# Changing an antibody Fv against an archaeal DJ-1/PfpI domain-containing protein

Target sequence: MKVLLIIAPQDFQPQEYSETRRVLEEAGYTAVVASTTLEEAVSMAPEKLRVKPDILIGDVIVADYDAIIFIGGGGASVYWDDPVAHHIAQEAIAQGKVLAAICIAPVTLARAGVLQGKHATVFPADKVVAMVQDGEATCTGEESVVRDGMIVTGNGPGAATEFGQTILAALREQ

Starting Fv, each chain numbered sequentially: VH: QVQLKQSDAELVKPGASVKISCKASGYSFNNLLMHWVKQKPEQGLDWIGYINLGDGDTKYNEKFKDKVTLTADKSSSTASMHLNSLTSEDSAVYFCKRKGYGSEYWGQGTTLTVSS VL: DILMTQSHKFMSTSVGDRVSITCKASQDVSTLLAWYQQKPGRSPKVLIYSATNRATGVPDRFTGSGSGTDFTLTISNVQSEDLTDYFCQQYRNDPRTFGVGTKLELK

Backbone model:
């Protein structure tokens, strides 16, 4: 029972990462961390949390995981236009996995085309909300967490615990 | 290659019904909104609505909700538009389309002519 | 419904010129606006999405600008193949709505 946490190599959000990981690990899941490099990833200030990824995003096999989870933070924009990240999101949907993104990371899902016709939330800045709406999602950014089928989105670090709990609920309904 | 192939042109009498189809190919996933658009000669474009090919969920422009029924066959990736009680006002070219990231895919159009 | 107004139904230009086609929304549509080109007998082709983003394969001479209610498509160094129809479309609110179009003609 494994879950994949995708973090940026710099400036991932440490609360979103730590709270989501904690909730899922306490429920018995093994968390595997992916990024664009195997070098130590560094979170946003002031925490400067350091995490060594287990796997490159390019080496991810979606079938090995029950959930694919994109962690936010200012650095998460490196995945917005990344075709590897898009493919992983598309494969998660095709294989019936739980697919989740928090903060600015839901833009990656929108640009992958997996939010078409879905309800979602995102970091509540007007420009970021418009980016998700461009992906044909119903989105205001006002909700802390939105679940639509197997897709779970959160709007920022204040939503991190609820986000993890909603992912867990979706995993248990499989 | 993403492609949208629409059914052939139709010539029909007033009062009849017609079905226009749009088959999507070149896709690896099934969560897809198929939009439909009407274009009359020398007039603008009207958005009719969409259907999700994955689950059949629909949204209609209120202007068309009593005229049009959208359906989808998930196994064949085919969306269909049913128009009822045809009048000369329904004579138009009808397009299906899909939005992609950085691009859009449009069917070739299906010309409907309603004539006595 | 959000009304999309293109103030000029026809515009005259010459090859090599710079032309700007305008579109005004009756309500705020943020950046959720597209520009289309359509040649006779053909399907519409998206040029610009999200108000300013050039679609894949669209030449650099096509530029979109604006947000909110006022939008502009600018064609620099007009080519003969550009002498055709242009529509805006808002996709913020349903029903999604189109402008009636602007036909670009040889002067």
């Amino acid at each position: 029972m494994k879950v994949l946490l995708i973090i940026a190599p710099q400036d991932f959000q440490p609360q979103e990462y730590s709270e989501t990981r904690r909730v899922l690990e306490e429920a018995g899941y093994t968390a595997v961390v992916a990024s664009t490099t195997l070098e130590e990833a560094v979170s946003m200030a002031p925490e400067k949390l350091r995490v060594k990824p287990d796997i490159l995003i390019g080496d991810v096999i979606v079938a090995d995981y029950d959930a694919i989870i994109f962690i936010g933070g200012g650095g998460a924009s490196v995945y917005w236009d990344d075709p590897v990240a898009h493919h992983i999101a598309q494969e998660a949907i095709a294989q019936g996995k739980v697919l989740a993104a928090i903060c600015i990371a839901p833009v990656t899902l929108a640009r992958a085309g997996v939010l078409q016709g879905k309800h979602a939330t995102v970091f509540p800045a007007d420009k970021v909300v418009a980016m998700v709406q461009d992906g044909e999602a119903t989105c205001t950014g006002e909700e802390s967490v939105v679940r639509d089928g197997m897709i779970v989105t959160g709007n920022g670090p204040g939503a991190a615990t609820e986000f993890g709990q909603t992912i867990l609920a979706a995993l248990r309904e499989q | 290659q993403v492609q949208l192939k629409q059914s052939d042109a139709e010539l029909v009498k007033p009062g009849a019904s017609v079905k226009i189809s749009c088959k999507a190919s070149g896709y690896s996933f099934n969560n897809l909104l198929m939009h439909w658009v009407k274009q009359k000669p020398e007039q603008g474009l009207d958005w009719i609505g969409y259907i999700n090919l994955g689950d059949g969920d629909t949204k209609y422009n209120e202007k068309f909700k009593d005229k049009v029924t959208l359906t989808a066959d998930k196994s064949s990736s085919t969306a269909s538009m049913h128009l009822n009680s045809l009048t000369s006002e329904d004579s138009a070219v009808y397009f299906c389309k899909r939005k992609g990231y950085g691009s859009e895919y449009w069917g070739q159009g299906t010309t409907l002519t309603v004539s006595s | 419904d959000i009304l999309m107004t293109q103030s000029h139904k026809f515009m005259s230009t010459s090859v090599g010129d710079r032309v700007s086609i305008t579109c005004k929304a009756s309500q705020d549509v943020s950046t959720l606006l597209a520009w289309y080109q359509q040649k006779p007998g053909r399907s519409p082709k998206v040029l610009i999405y999200s108000a300013t983003n050039r679609a894949t394969g669209v030449p650099d001479r096509f530029t979109g600008s604006g947000s909110g209610t006022d939008f502009t498509l600018t064609i620099s160094n007009v080519q003969s193949e550009d002498l055709t129809d242009y529509f805006c479309q808002q996709y913020r609110n349903d029903p999604r709505t189109f402008g009636v179009g602007t036909k670009l003609e040889l002067k």

All structures and effects on binding here are computed predictions, not measurements.

## VL S30R + VL Y49H

VL S30 grazes target A130, and framework residue VL Y49 grazes target D134. Does changing both disrupt association with the target?

Yes, predicted association is severely disrupted, and the model cannot place the Fv reliably. Such faint original contacts do not explain the loss.

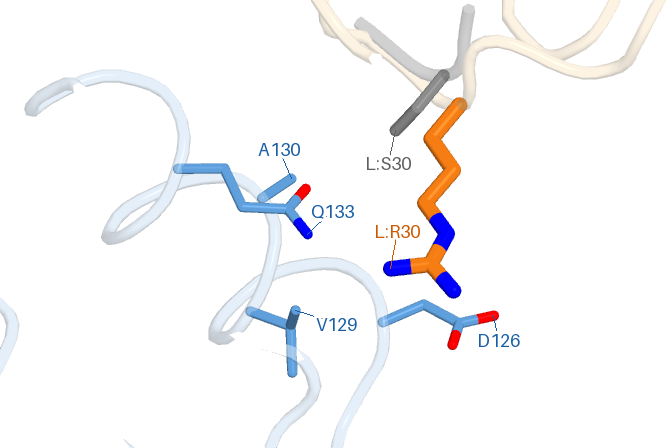
VL S30R near target D126, V129, A130 and Q133, with the old side chain gray, the new one orange and the target blue. Dashes in these pictures mark polar contacts in a single prediction; the text counts only contacts that most of the models share.

## VH N31R + VL Y49K

VH N31 brushes target I93, G113, Q116 and K118, while VL Y49 skims D134. Would this candidate bind better or worse than the parent, still the starting Fv?

Far worse, the model predicts, with no dependable pose. Arginine might repel target K118, but the two changes cannot be separated.

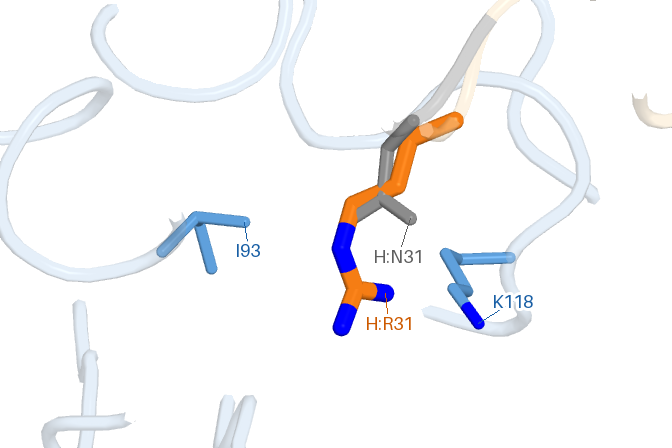
VH N31R near target I93 and K118.

## VH H35W + VL Y49F

VH H35 hydrogen-bonds to target E136, and VL Y49 lightly contacts D134. Should I prioritize this pair?

No, expected binding falls sharply and the pose becomes uncertain. Tryptophan may be too bulky to reproduce histidine's bond. Every VL Y49 replacement has a partner change, so its share remains unknown.

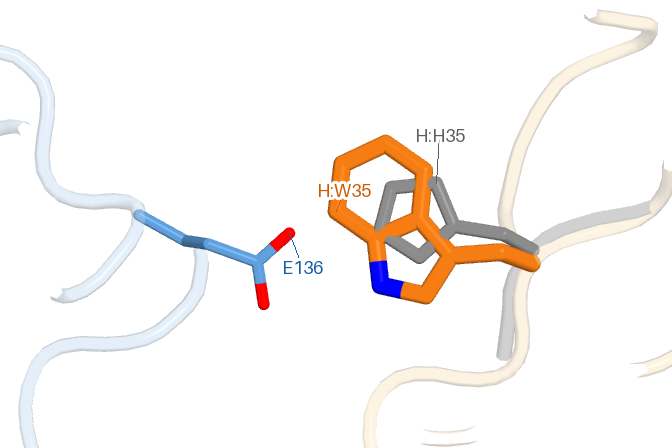
VH H35W beside target E136, with the variant laid onto the parent's pose.

## VH K99R

VH K99 forms a salt bridge with target D134, rests against E136 and makes a backbone hydrogen bond to Q116. Is the arginine candidate better, worse or tied?

Worse, in predicted binding. Arginine keeps the salt bridge and the E136 contact but loses the Q116 bond. Charge alone seems insufficient; lysine's slimmer tip may fit better.

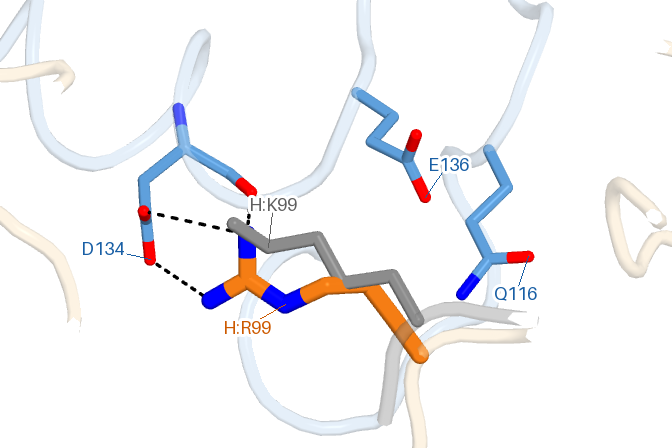
VH K99R among target Q116, D134 and E136.

## VL L32S + VL R96K

VL L32 lies against target Q133 and D134, and VL R96 forms a salt bridge with E136. Do these changes disrupt association?

Yes, modelled association suffers badly, and no trustworthy pose emerges. Serine offers less packing surface and lysine has a shorter reach than arginine, so either could be responsible.

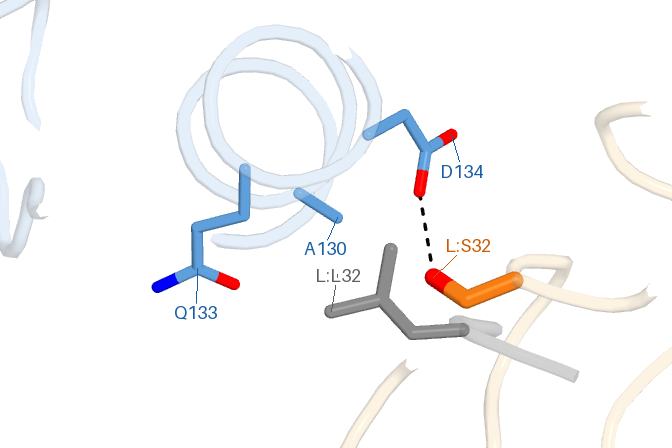
VL L32S near target A130, Q133 and D134.

## VH N31I + VL S50T

VH N31 sits loosely by target I93, G113, Q116 and K118, and VL S50 hydrogen-bonds to D134. Would this candidate bind better or worse than the parent?

Better, by prediction, and it becomes the parent. VH I31 only grazes Q116 and VL T50 only grazes D134, but VH K99 gains a hydrogen bond to the D134 backbone. The branched side chains may settle the loops favorably, though neither earns the credit alone.

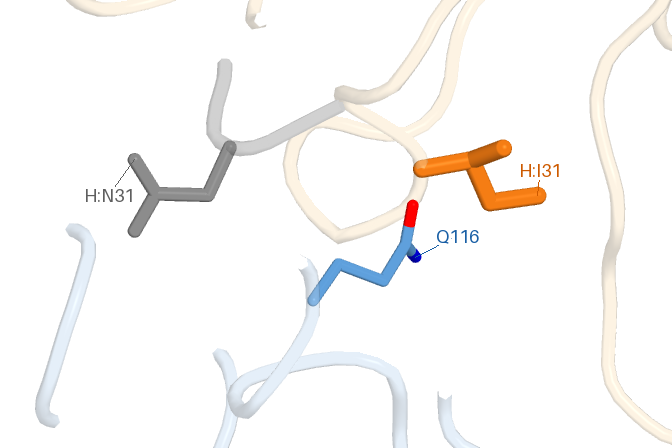
VH N31I beside target Q116, with the old binder laid onto the new pose.

## VH I31V + VH L32I

VH I31 brushes target Q116, to which VH L32 makes a backbone hydrogen bond. Should I prioritize this pair?

There is no particular reason to: predicted binding is about the same, and the parent stays. VH V31 skims I93, G113 and Q116, while VH I32 keeps only a faint Q116 contact. Similar aliphatic residues seem tolerated here, even without that bond.

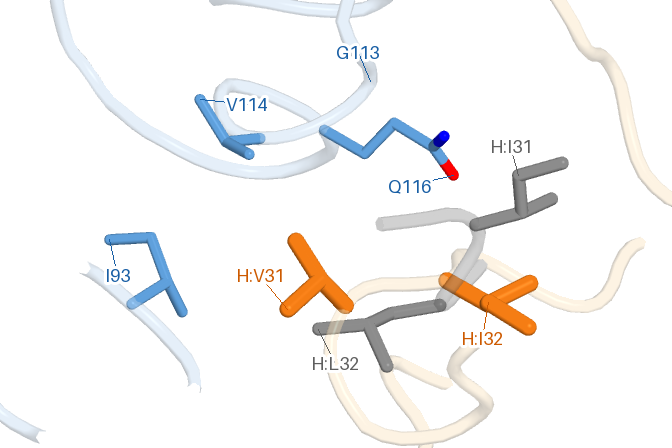
VH I31V + VH L32I near target I93, G113, V114 and Q116, with the old binder laid onto the new pose.

## VH Y50E + VH Y101T

VH Y50 has no persistent target contact, while VH Y101 hydrogen-bonds to target D81 and R111 and leans on R111. Is this candidate better, worse or tied?

Much worse in the prediction, with no reliable placement. Threonine probably cannot span tyrosine's distance, although the added glutamate may also hurt.

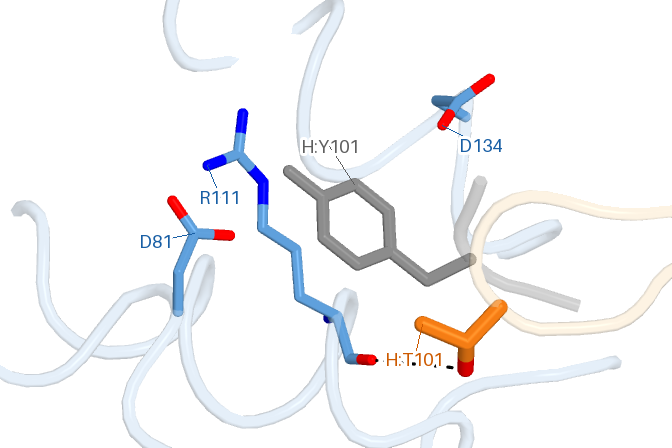
VH Y101T near target D81, R111 and D134.

## VH L33A + VL Y91L

VH L33 nestles against target Q116, G117 and E136, with a backbone hydrogen bond to Q116. VL Y91 touches and hydrogen-bonds to D134. Does replacing both disrupt association?

Yes, computed association drops steeply and the pose is unresolved. Alanine removes packing surface and leucine lacks tyrosine's hydroxyl; either could matter.

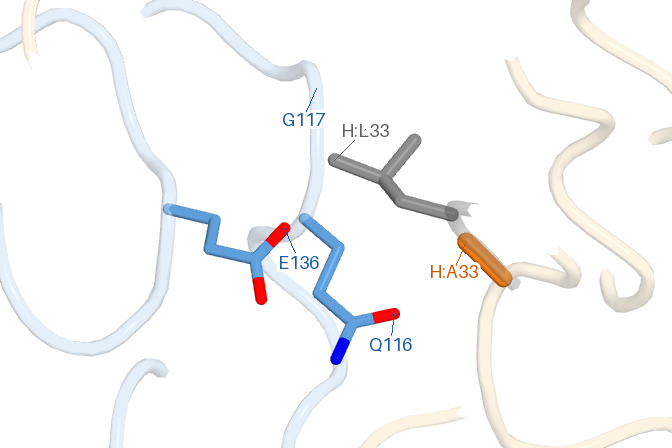
VH L33A near target Q116, G117 and E136.

## VH L33A

Here VL Y91 stays, and only the leucine against target Q116, G117 and E136 changes. Would this candidate bind better or worse than the parent?

Far worse, as modelled, again without a credible pose. Alanine can still make backbone bonds, so leucine's bulk against this target loop is probably what counts. This change suffices for the previous loss, leaving the effect of VL Y91L unknown.

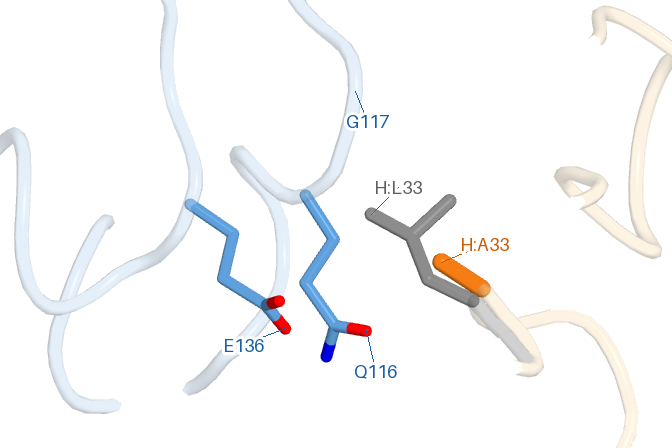
VH L33A near target Q116, G117 and E136, with the variant laid onto the parent's pose.

## VH H35K

VH H35 hydrogen-bonds to the acidic target E136. Should I prioritize a lysine here?

No, predicted binding falls heavily, and the Fv finds no convincing position. Together with the tryptophan candidate, this suggests that histidine's compact shape matters more than an opposite charge.

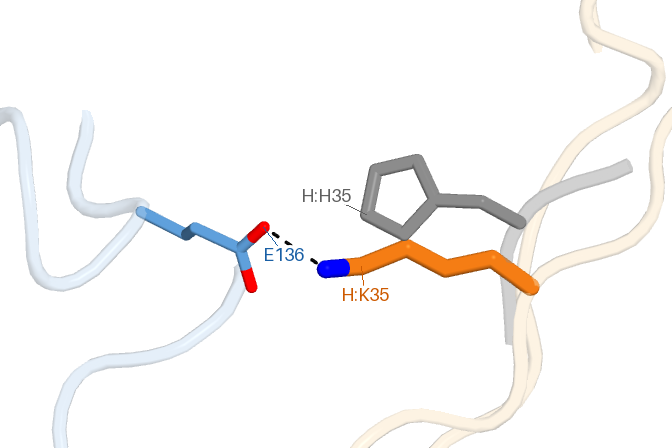
VH H35K beside target E136.

## VH F29L + VH Y101K

VH F29 rests on target Q90, and VH Y101 hydrogen-bonds to D81 and R111. Is this candidate better, worse or tied?

Considerably worse, the model predicts. VH L29 makes no lasting contact, and VH K101 bonds to target H86 instead of D81 and R111. Lysine may sit poorly beside positive R111, though the change is not isolated.

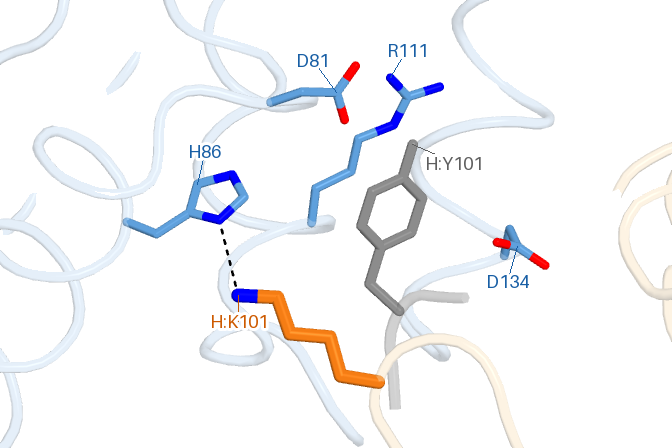
VH Y101K among target D81, H86, R111 and D134.

## VH F29E

VH F29 lays its ring against Q90 on a target helix. Does glutamate here disrupt association?

No, predicted association improves, and this candidate becomes the parent. VH E29 has no stable target contact, so contacts do not explain the gain. The ring appears dispensable, which points toward VH Y101K as the likelier problem in the previous pair.

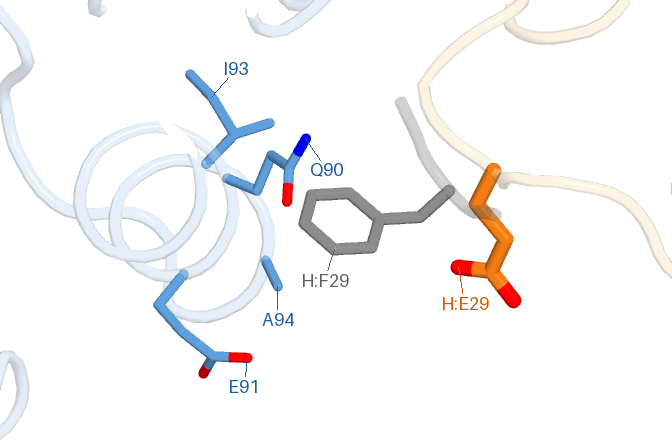
VH F29E near target Q90, E91, I93 and A94.

## VH L32F

VH L32 makes a backbone hydrogen bond to target Q116. Would phenylalanine bind better or worse than the parent?

Worse, by prediction. VH F32 merely brushes Q116, and VH N30 loses contact with Q90, although VH K99 gains packing against D134. Since the isoleucine candidate also loses the bond yet ties, the likelier cause is the larger ring nudging the loop.

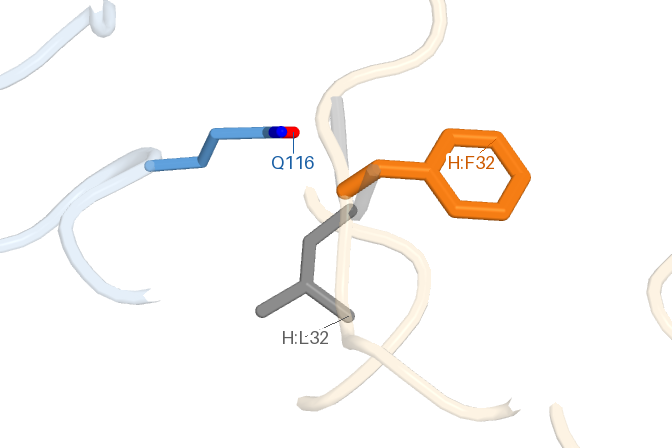
VH L32F beside target Q116.

## VL R92Y

VL R92 has only a glancing contact with target Q133. Should I prioritize tyrosine here?

No, expected binding falls a long way. VL Y92 holds no steady contact, and the pose shifts: packing is lost between VH L33 and target G117, VH Y101 and D81, and VL T50 and D134. Arginine may help orient the Fv through its charge or by shaping its loop.

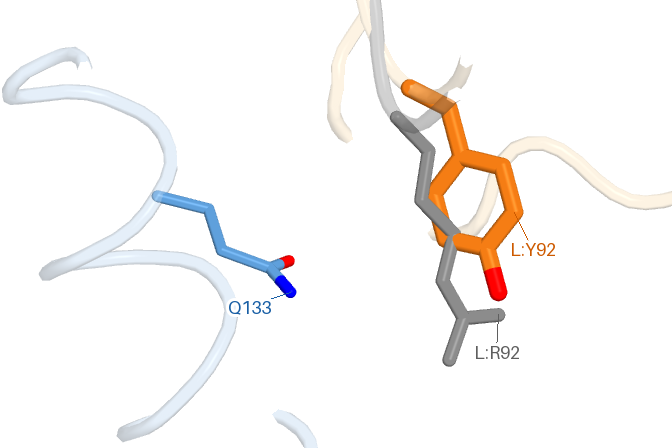
VL R92Y near target Q133.

## VH L32F + VL T50S

VH L32 has its backbone bond to target Q116, and VL T50 sits against D134 in this parent. Is the combination better, worse or tied?

Worse, in modelled binding. VL S50 regains its hydrogen bond to D134 and VH K99 adds packing there, but VH F32 only skims Q116 and VL L32 loses contact with A130. VH L32F is unfavorable alone, and the restored bond does not rescue it.

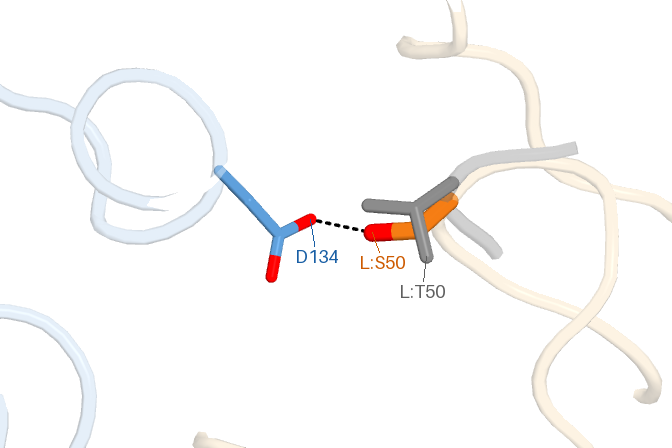
VL T50S beside target D134.

## What this target wants from a binder

The best design carries VH F29E + VH N31I + VL S50T. It has a confidently modelled interface and is predicted to bind far better than the starting Fv.

Final sequence: VH: QVQLKQSDAELVKPGASVKISCKASGYSENILLMHWVKQKPEQGLDWIGYINLGDGDTKYNEKFKDKVTLTADKSSSTASMHLNSLTSEDSAVYFCKRKGYGSEYWGQGTTLTVSS VL: DILMTQSHKFMSTSVGDRVSITCKASQDVSTLLAWYQQKPGRSPKVLIYTATNRATGVPDRFTGSGSGTDFTLTISNVQSEDLTDYFCQQYRNDPRTFGVGTKLELK

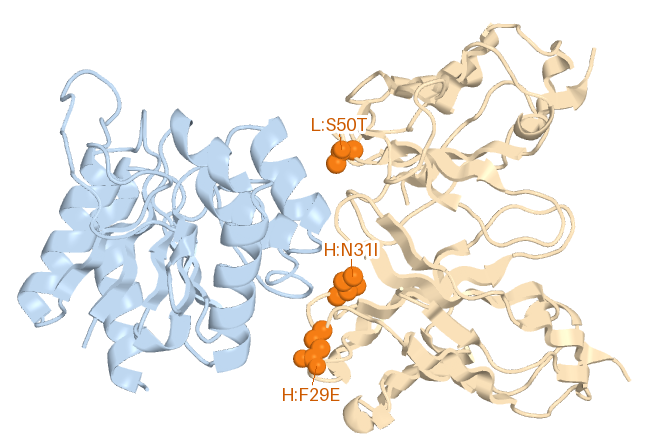
The final complex, with the target pale blue, the binder pale orange and side chains that differ from the start as orange spheres.

The predictions favor surrounding the target's acidic D134 and E136 with well-fitted donors and positive charges. Lysine at VH 99 and tyrosine at VL 91 engage D134, while histidine at VH 35 and arginine at VL 96 engage E136. Leucine at VH 33 covers the Q116–G117 loop, leucine at VL 32 lies along A130, Q133 and D134, and tyrosine at VH 101 bridges D81 and R111. Changes made alone support VH L33, H35 and K99; the evidence for the others comes from pairs.

At the edges, the predictions favor glutamate at VH 29, medium-sized aliphatic residues at VH 31 and 32, and threonine at VL 50 alongside VH I31. They argue against shrinking VH L33, placing phenylalanine at VH 32, swapping in other basic residues at VH 35 or 99, and assuming that a light contact such as VL R92 is free to change.